Engineer: The site on YjbR, from Actinomycetota, mixes greasy and aromatic side chains with charges of both signs. How does a small helical binder cover the former while satisfying the latter?

The target sequence is: MDDRDPEQARYEDRYEDIVDAICAWHEEARAAKVFGMPCVKRSGRVVFGLSRTGMVFKLTDPAVHARALSVPGSHLFDPSGRGEVFRQWVVVPPQQADEWEALAYEALGQDHSVQPGTRGSP

The starting 65-residue minibinder is: QNFNYSPKVKIIIRKLKKYAKIAKTGEDAVKLAKLYAFAMDVSKDEFENVMKWIRKEYGDVEALQ

Predicted structure:
């Protein structure tokens, strides 16, 4: 069988539906693949993506961050599995995919309020 | 060599050295480095420097572009 695992296929399809919805309504959002990970960028920055363990959201608003982390099975992103976490990145597992769309919109909106620095070109 | 790397590249290399027991092959090291680069908003140029270090340490690893 050359198809994905059925469970993996289901949450990958859910992710794609979310990305399609966001990109249809938000021209500032751009689907991308960064270092092999499917993600969405805004203003050149990744705001969320899909890892093997679920969606990963960059969340800088403390209230949204706490809400995401309170979802059962959610955790801070830990690439090595050894507890050296990336505190701005919250992983929400596919068993909680019902939470994904709302969190994706939250992550997208947070970058909307960020003012770019003085990154001028000549 | 190490002094030519950006702070983000230096951090990733340090983590790869720290976790060498779980990143035994160059492919394992690349997988781990990709996750760090994603989380740290590393540029493509910075990631190429991580790849140069990985190839020096592990050998035969496919380039990312």
């Amino acid at each position: 069988m050359d198809d994905r695992d059925p469970e993996q296929a289901r949450y990958e399809d859910r992710y794609e539906d979310i990305v399609d919805a966001i990109c249809a309504w938000h021209e500032e959002a751009r689907a991308a693949k960064v270092f092999g990970m499917p993600c969405v960028k805004r203003s050149g920055r990744v705001v969320f993506g899909l890892s093997r363990t679920g969606m990963v959201f960059k969340l800088t608003d403390p209230a949204v961050h706490a809400r995401a982390l309170s979802v059962p099975g959610s955790h801070l992103f830990d690439p090595s599995g050894r507890g050296e976490v990336f505190r701005q990145w919250v992983v929400v597992p596919p068993q909680q995919a019902d939470e994904w769309e709302a969190l994706a919109y939250e992550a997208l909106g947070q970058d909307h309020s960020v003012q770019p620095g003085t990154r001028g070109s000549p | 060599q190490n002094f030519n790397y950006s702070p983000k590249v230096k951090i990733i290399i340090r983590k790869l050295k720290k976790y060498a027991k779980i990143a035994k092959t160059g492919e394992d090291a690349v997988k781990l480095a990709k996750l760090y680069a994603f989380a740290m908003d590393v540029s493509k140029d910075e990631f190429e420097n991580v790849m140069k270090w990985i190839r020096k340490e592990y050998g035969d690893v496919e380039a990312l572009q």

Analyst: Every structure and binding effect here is inferred by computation, not observed. The binder's second helix lies across the hydrophobic patch, while its first runs beside a polar target loop. Each variant is compared with the parent, the best binder so far.

Engineer: Take Lys18Leu/Val42Leu. Lys18 forms a salt bridge with target Glu84, and Val42 grazes target Phe35. True or false: variant and parent bind about equally?

Analyst: True, as predicted, so the parent stays. Leu42 sits more fully against Phe35, but the salt bridges from binder positions 18 and 41 go. Gains and losses may cancel.

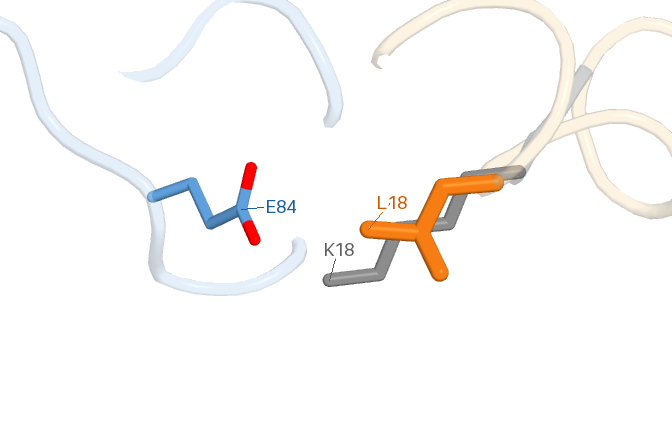
Lys18Leu beside target Glu84, with the old side chain gray, the new one orange and target residues blue. Dashes in these pictures mark polar contacts in a single prediction; the discussion ignores those that don't recur across predictions.

Engineer: In the second helix, Tyr36 touches target Pro79 and Phe86, while Phe38 nestles among target Val34, Met37, Val46 and Trp89. Is Tyr36Leu/Phe38Ile likely to reinforce the interaction?

Analyst: No, it likely undermines it severely. No reliable bound arrangement emerges, so there are no new contacts to read. Smaller aliphatic side chains may fail to replace the rings' broad surfaces.

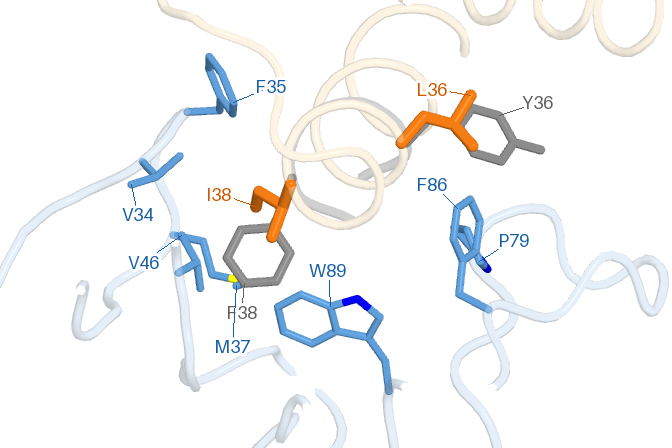
Tyr36Leu/Phe38Ile with target Val34, Met37, Val46, Pro79, Phe86 and Trp89.

Engineer: Met40 rests against target Phe86. How is binding affected by Phe38Leu/Met40Ala, which also alters that nestled ring?

Analyst: Very negatively, in the prediction, and again the binder's placement is uncertain. Losing Phe38 is the common thread, though shortening Met40 could contribute.

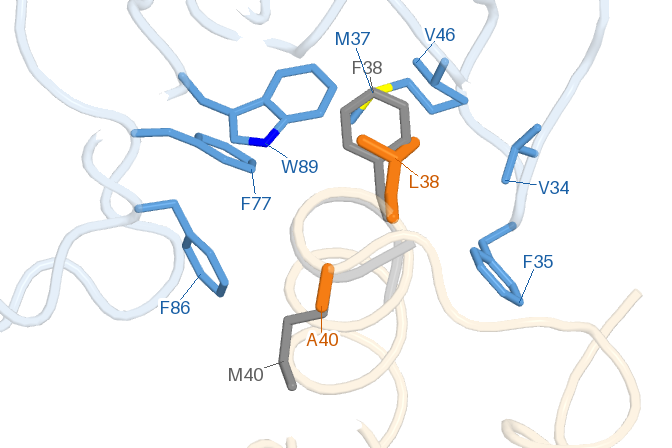
Phe38Leu/Met40Ala with target Val34, Met37, Val46, Phe86 and Trp89.

Engineer: Tyr19, in the first helix, meets target Ser80, Arg82 and Glu84, hydrogen bonding to the last. Leu32, in the second, covers target Pro79. Does Tyr19Phe/Leu32Asp enhance binding?

Analyst: No, predicted binding is diminished. Phe19 keeps the same neighbors but lacks the hydroxyl for that bond, Asp32 only skims Pro79, and binder Ile22 leaves Ser80. Either the missing bond or a charge beside nonpolar proline could be responsible.

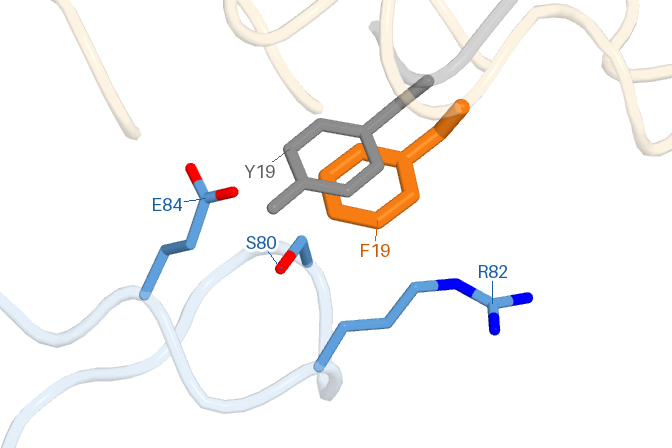
Tyr19Phe with target Ser80, Arg82 and Glu84.

Engineer: Tyr19Glu/Ala63Glu changes that same tyrosine, plus a loop alanine with no steady target contact. Tighter or looser?

Analyst: Tighter, by prediction, and this becomes the parent. Glu19 forms a salt bridge with target Arg82, and binder Leu32 now also reaches Ser80. The charge pair plausibly outweighs having target Glu84 nearby. Glu63 makes no lasting contact, but its contribution isn't separated out.

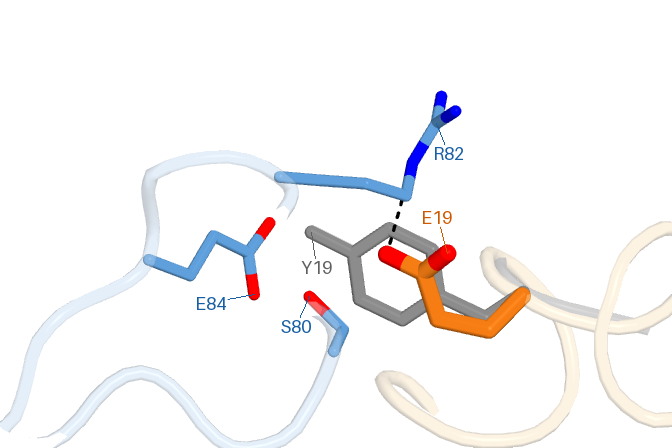
Tyr19Glu with target Ser80, Arg82 and Glu84.

Engineer: Glu19Tyr/Ala39Tyr replaces that bridging glutamate and a second-helix alanine, which touches target Phe77 and Phe86 and makes a backbone hydrogen bond to target Trp89. True or false: it binds about as well as the parent?

Analyst: False; it is predicted to bind far worse. Tyr19 regains its bond to Glu84 at the expense of the Arg82 bridge. Tyr39 touches all three aromatics but loses the backbone bond, perhaps because its bulk holds the helix away.

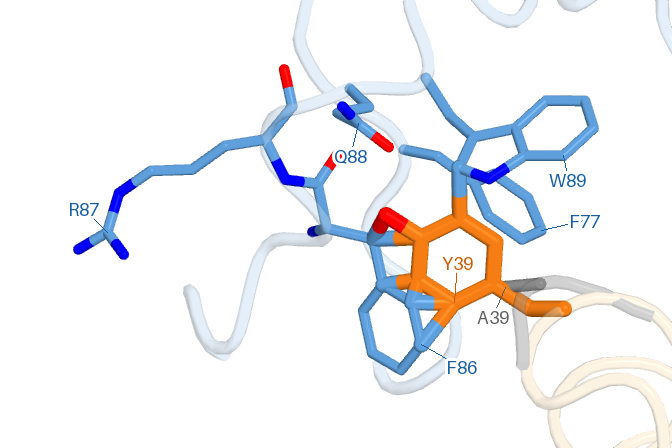
Ala39Tyr with target Phe77, Phe86 and Trp89.

Engineer: In this parent, Phe38 also reaches target Cys39 and Val56, and Ala39 still bonds to Trp89. Is Phe38Met/Ala39Tyr likely to strengthen the interaction?

Analyst: No, it likely weakens it greatly, and no dependable complex is modelled. Flexible methionine may be a poor substitute for a rigid ring, but Tyr39 is equally suspect.

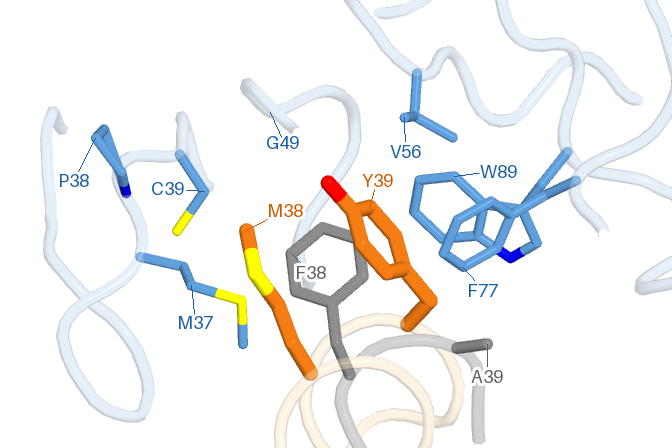
Phe38Met/Ala39Tyr with target Met37, Cys39, Val56, Phe77 and Trp89.

Engineer: Ile22, in the first helix, contacts target Ser80. Asp41, in the loop after the second, pairs with target Arg45. What does Ile22Tyr/Asp41Glu do to binding?

Analyst: It improves predicted binding, and both mutations carry into the new parent. Tyr22 lies against target Arg82, while binder Glu19 keeps its bridge there and is no longer close to Glu84. Glu41 switches to a salt bridge with target Lys58 and touches Trp89. Glutamate's extra reach and an aromatic face beside arginine could both help.

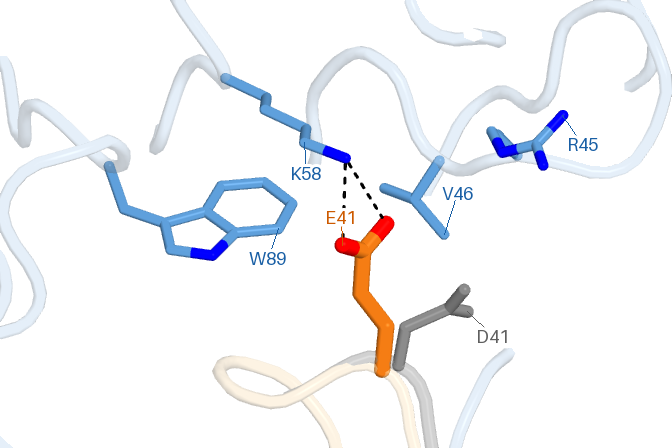
Asp41Glu with target Arg45, Val46, Lys58 and Trp89.

Engineer: In the first helix, Lys15 pairs with target Glu84, and Ala20 has no steady target contact. Is binding enhanced by Lys15Leu/Ala20Ser?

Analyst: No, it is essentially unaltered in the prediction, so the parent stands. Leu15 touches Glu84 without a charge pair, and Ser20 stays out of contact. The bridge may matter little because binder Lys18 offers another.

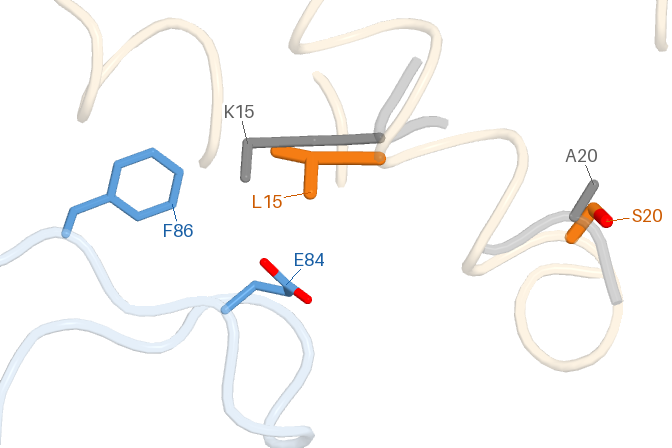
Lys15Leu/Ala20Ser with target Glu84 and Phe86.

Engineer: Met40 lies against target Phe86, and the loop residue Ser43 brushes target Phe35. Tighter or looser after Met40Leu/Ser43Thr?

Analyst: Neither, as modelled. Leu40 keeps the Phe86 contact and Thr43 remains marginal. Leucine seems to supply comparable hydrophobic surface.

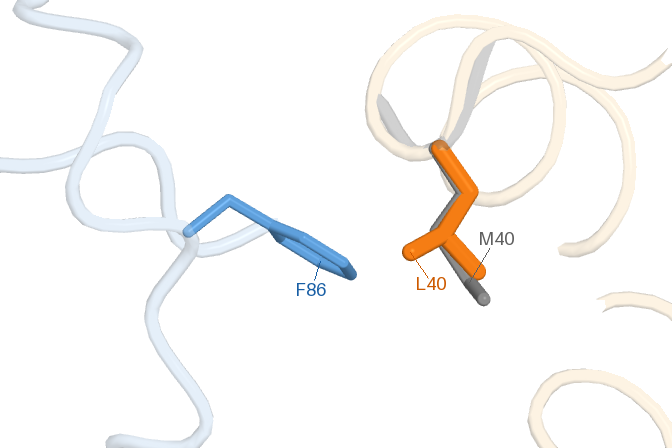
Met40Leu beside target Phe86.

Engineer: Met40Leu/Lys52Ser changes that methionine along with a third-helix lysine that doesn't steadily touch the target. True or false: it roughly matches the parent?

Analyst: True, in computed binding. Leu40 again meets Phe86 and Ser52 makes no stable contact, supporting the idea that methionine and leucine are interchangeable here.

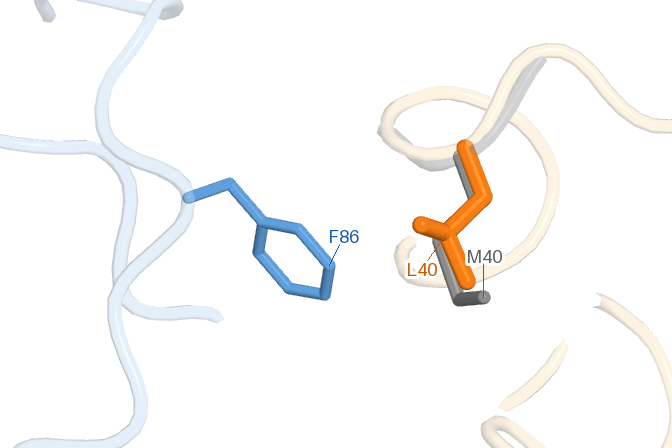
Met40Leu with target Phe86.

Engineer: Lys34, in the second helix, leans on target Phe35, and Ala39 sits by target Phe77, Phe86 and Trp89. Is Lys34Ser/Ala39Tyr likely to reinforce binding?

Analyst: No, it likely undermines it badly. Ser34 hardly reaches Phe35. Tyr39 adds contact with target Val56 but again forfeits the backbone bond, while binder Glu19 and Leu32 leave Ser80. Every Tyr39 variant so far fares very poorly, suggesting crowding, though each carries another mutation.

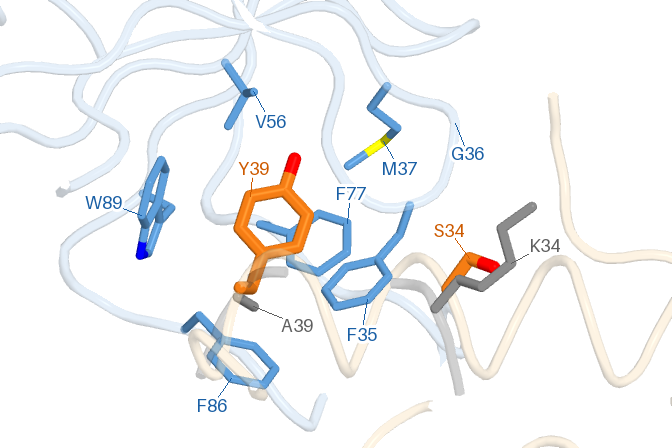
Lys34Ser/Ala39Tyr with target Phe35, Val56, Phe77, Phe86 and Trp89.

Engineer: Ser43 grazes target Phe35, and Lys44, in the third helix, has no steady target contact. How does Ser43Thr/Lys44Asp affect binding?

Analyst: It isn't expected to, really. Both new residues only brush Phe35, so they are probably too peripheral for even a charge reversal to matter.

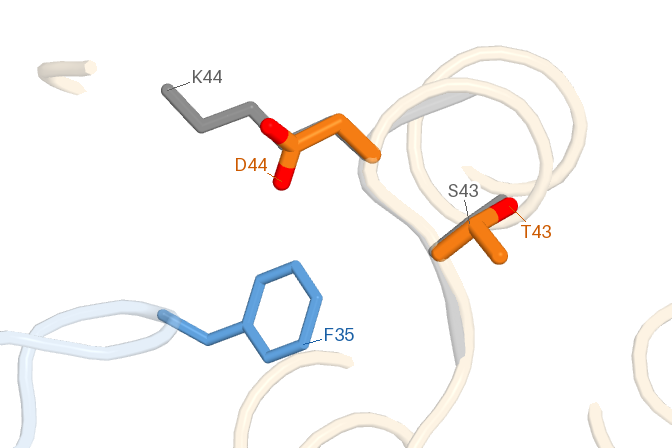
Ser43Thr/Lys44Asp with target Phe35.

Engineer: Asn4Tyr/Lys15Leu changes a loop residue with no steady target contact and the lysine paired with target Glu84. Does it enhance binding?

Analyst: No, predicted binding is about the same. Tyr4 finds no partner, and Leu15 again rests against Glu84. Binder Glu19 gains a hydrogen bond to target Ser80 while Glu41 leaves Trp89. The Lys15 bridge again looks dispensable.

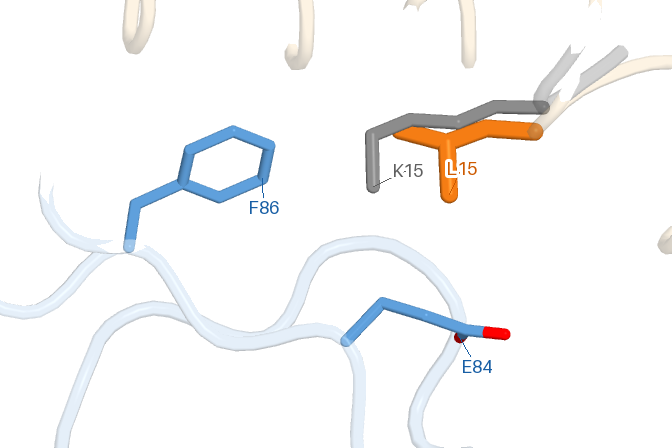
Lys15Leu with target Glu84 and Phe86.

Engineer: Glu19 touches target Ser80 and bridges to Arg82. Leu35, in the second helix, spans target Phe77 and Pro79. Tighter or looser with Glu19Leu/Leu35Ala?

Analyst: Much looser, by prediction. Leu19 touches Arg82 but cannot pair with its charge, and Ala35 keeps Pro79 but falls short of Phe77. Either the lost bridge or a hydrophobic gap could explain the drop.

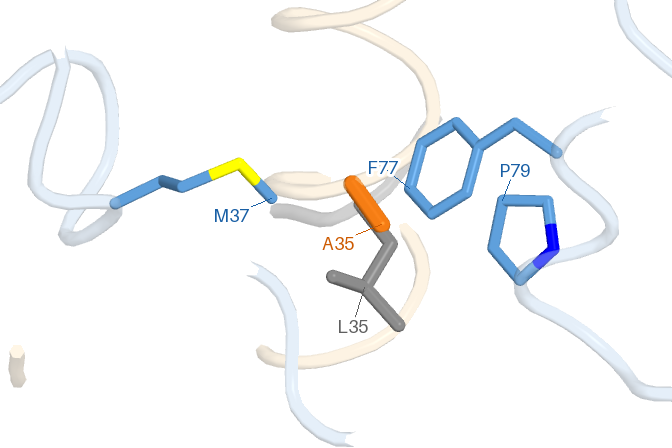
Leu35Ala with target Met37, Phe77 and Pro79.

Engineer: Leu32 covers target Pro79 and Ser80, and Lys34 lies along target Phe35. True or false: Leu32Asn/Lys34Leu binds about as well as the parent?

Analyst: False; its computed binding is far worse. Leu34 maintains the Phe35 contact, whereas Asn32 loses steady hold of the target. Together with the Asp32 variant, this suggests that short polar residues suit position 32 poorly, although neither variant isolates it.

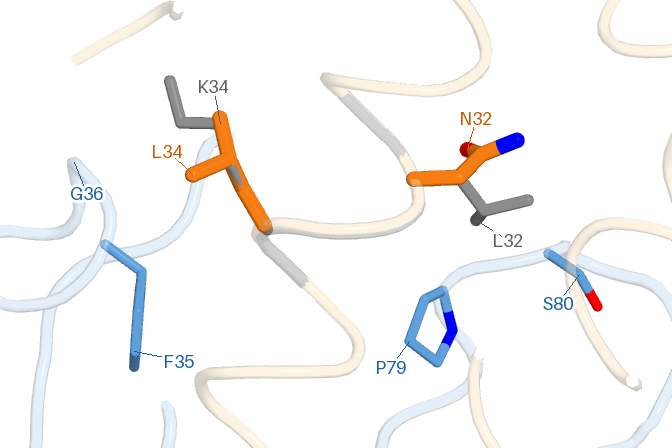
Leu32Asn/Lys34Leu with target Phe35, Pro79 and Ser80.

Engineer: Tyr36 contacts target Pro79 and Phe86, and Ala39 meets target Phe77 and Phe86 while bonding to Trp89. Is Tyr36Ile/Ala39Val likely to strengthen the interaction?

Analyst: No, it likely weakens it. Both residues keep their partners, and Val39 retains the backbone bond while adding contact with Trp89. Binder Glu41 leaves Trp89 and gains a bridge to target Arg45. These contacts don't clearly explain the loss; possibly the two beta-branched residues sit poorly in a helix.

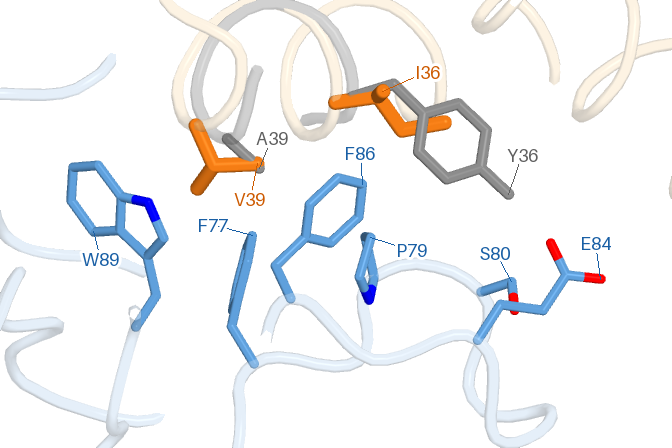
Tyr36Ile/Ala39Val with target Phe77, Pro79, Phe86 and Trp89.

Engineer: Which design comes out best overall?

Analyst: The one carrying Tyr19Glu/Ile22Tyr/Asp41Glu/Ala63Glu. It is predicted to bind far better than the starting binder, with a confidently modelled interface.

Its sequence is: QNFNYSPKVKIIIRKLKKEAKYAKTGEDAVKLAKLYAFAMEVSKDEFENVMKWIRKEYGDVEELQ

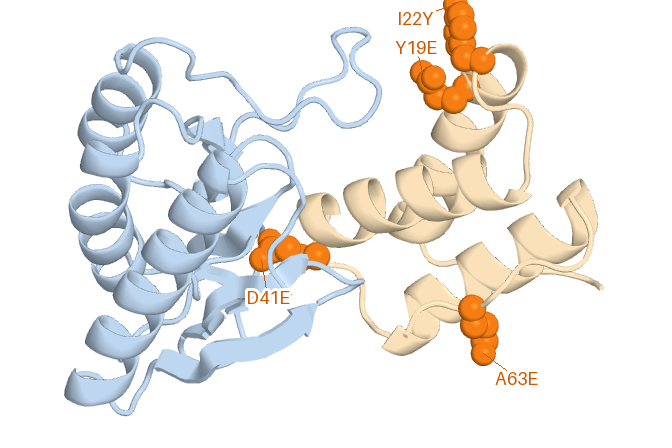
The whole final complex, with the target pale blue, the binder pale orange and side chains that differ from the start as orange spheres.

Engineer: So what does this target want from a binder?

Analyst: The predictions favor a hydrophobic second helix. Binder Phe38 sits among target Val34, Met37, Val46, Val56 and Trp89, beside a small Ala39 whose backbone bonds to Trp89. Leucines at binder positions 32 and 35 and a tyrosine at 36 cover target Phe77, Pro79 and Phe86, with methionine or leucine at 40. Binder Lys34, Ala37, Val42 and Phe47 surround target Phe35.

Around that core, they favor glutamates facing positive charges, binder Glu19 at target Arg82 and binder Glu41 at target Lys58, with Tyr22 also against Arg82. Either binder lysine paired with target Glu84 appears replaceable on its own.

They disfavor replacing binder Phe38 or Tyr36 with aliphatic residues, enlarging Ala39, shrinking Leu35 and putting short polar side chains at 32. Because the mutations come in pairs, these preferences remain inferences, best supported where several variants agree, as at positions 38 and 39.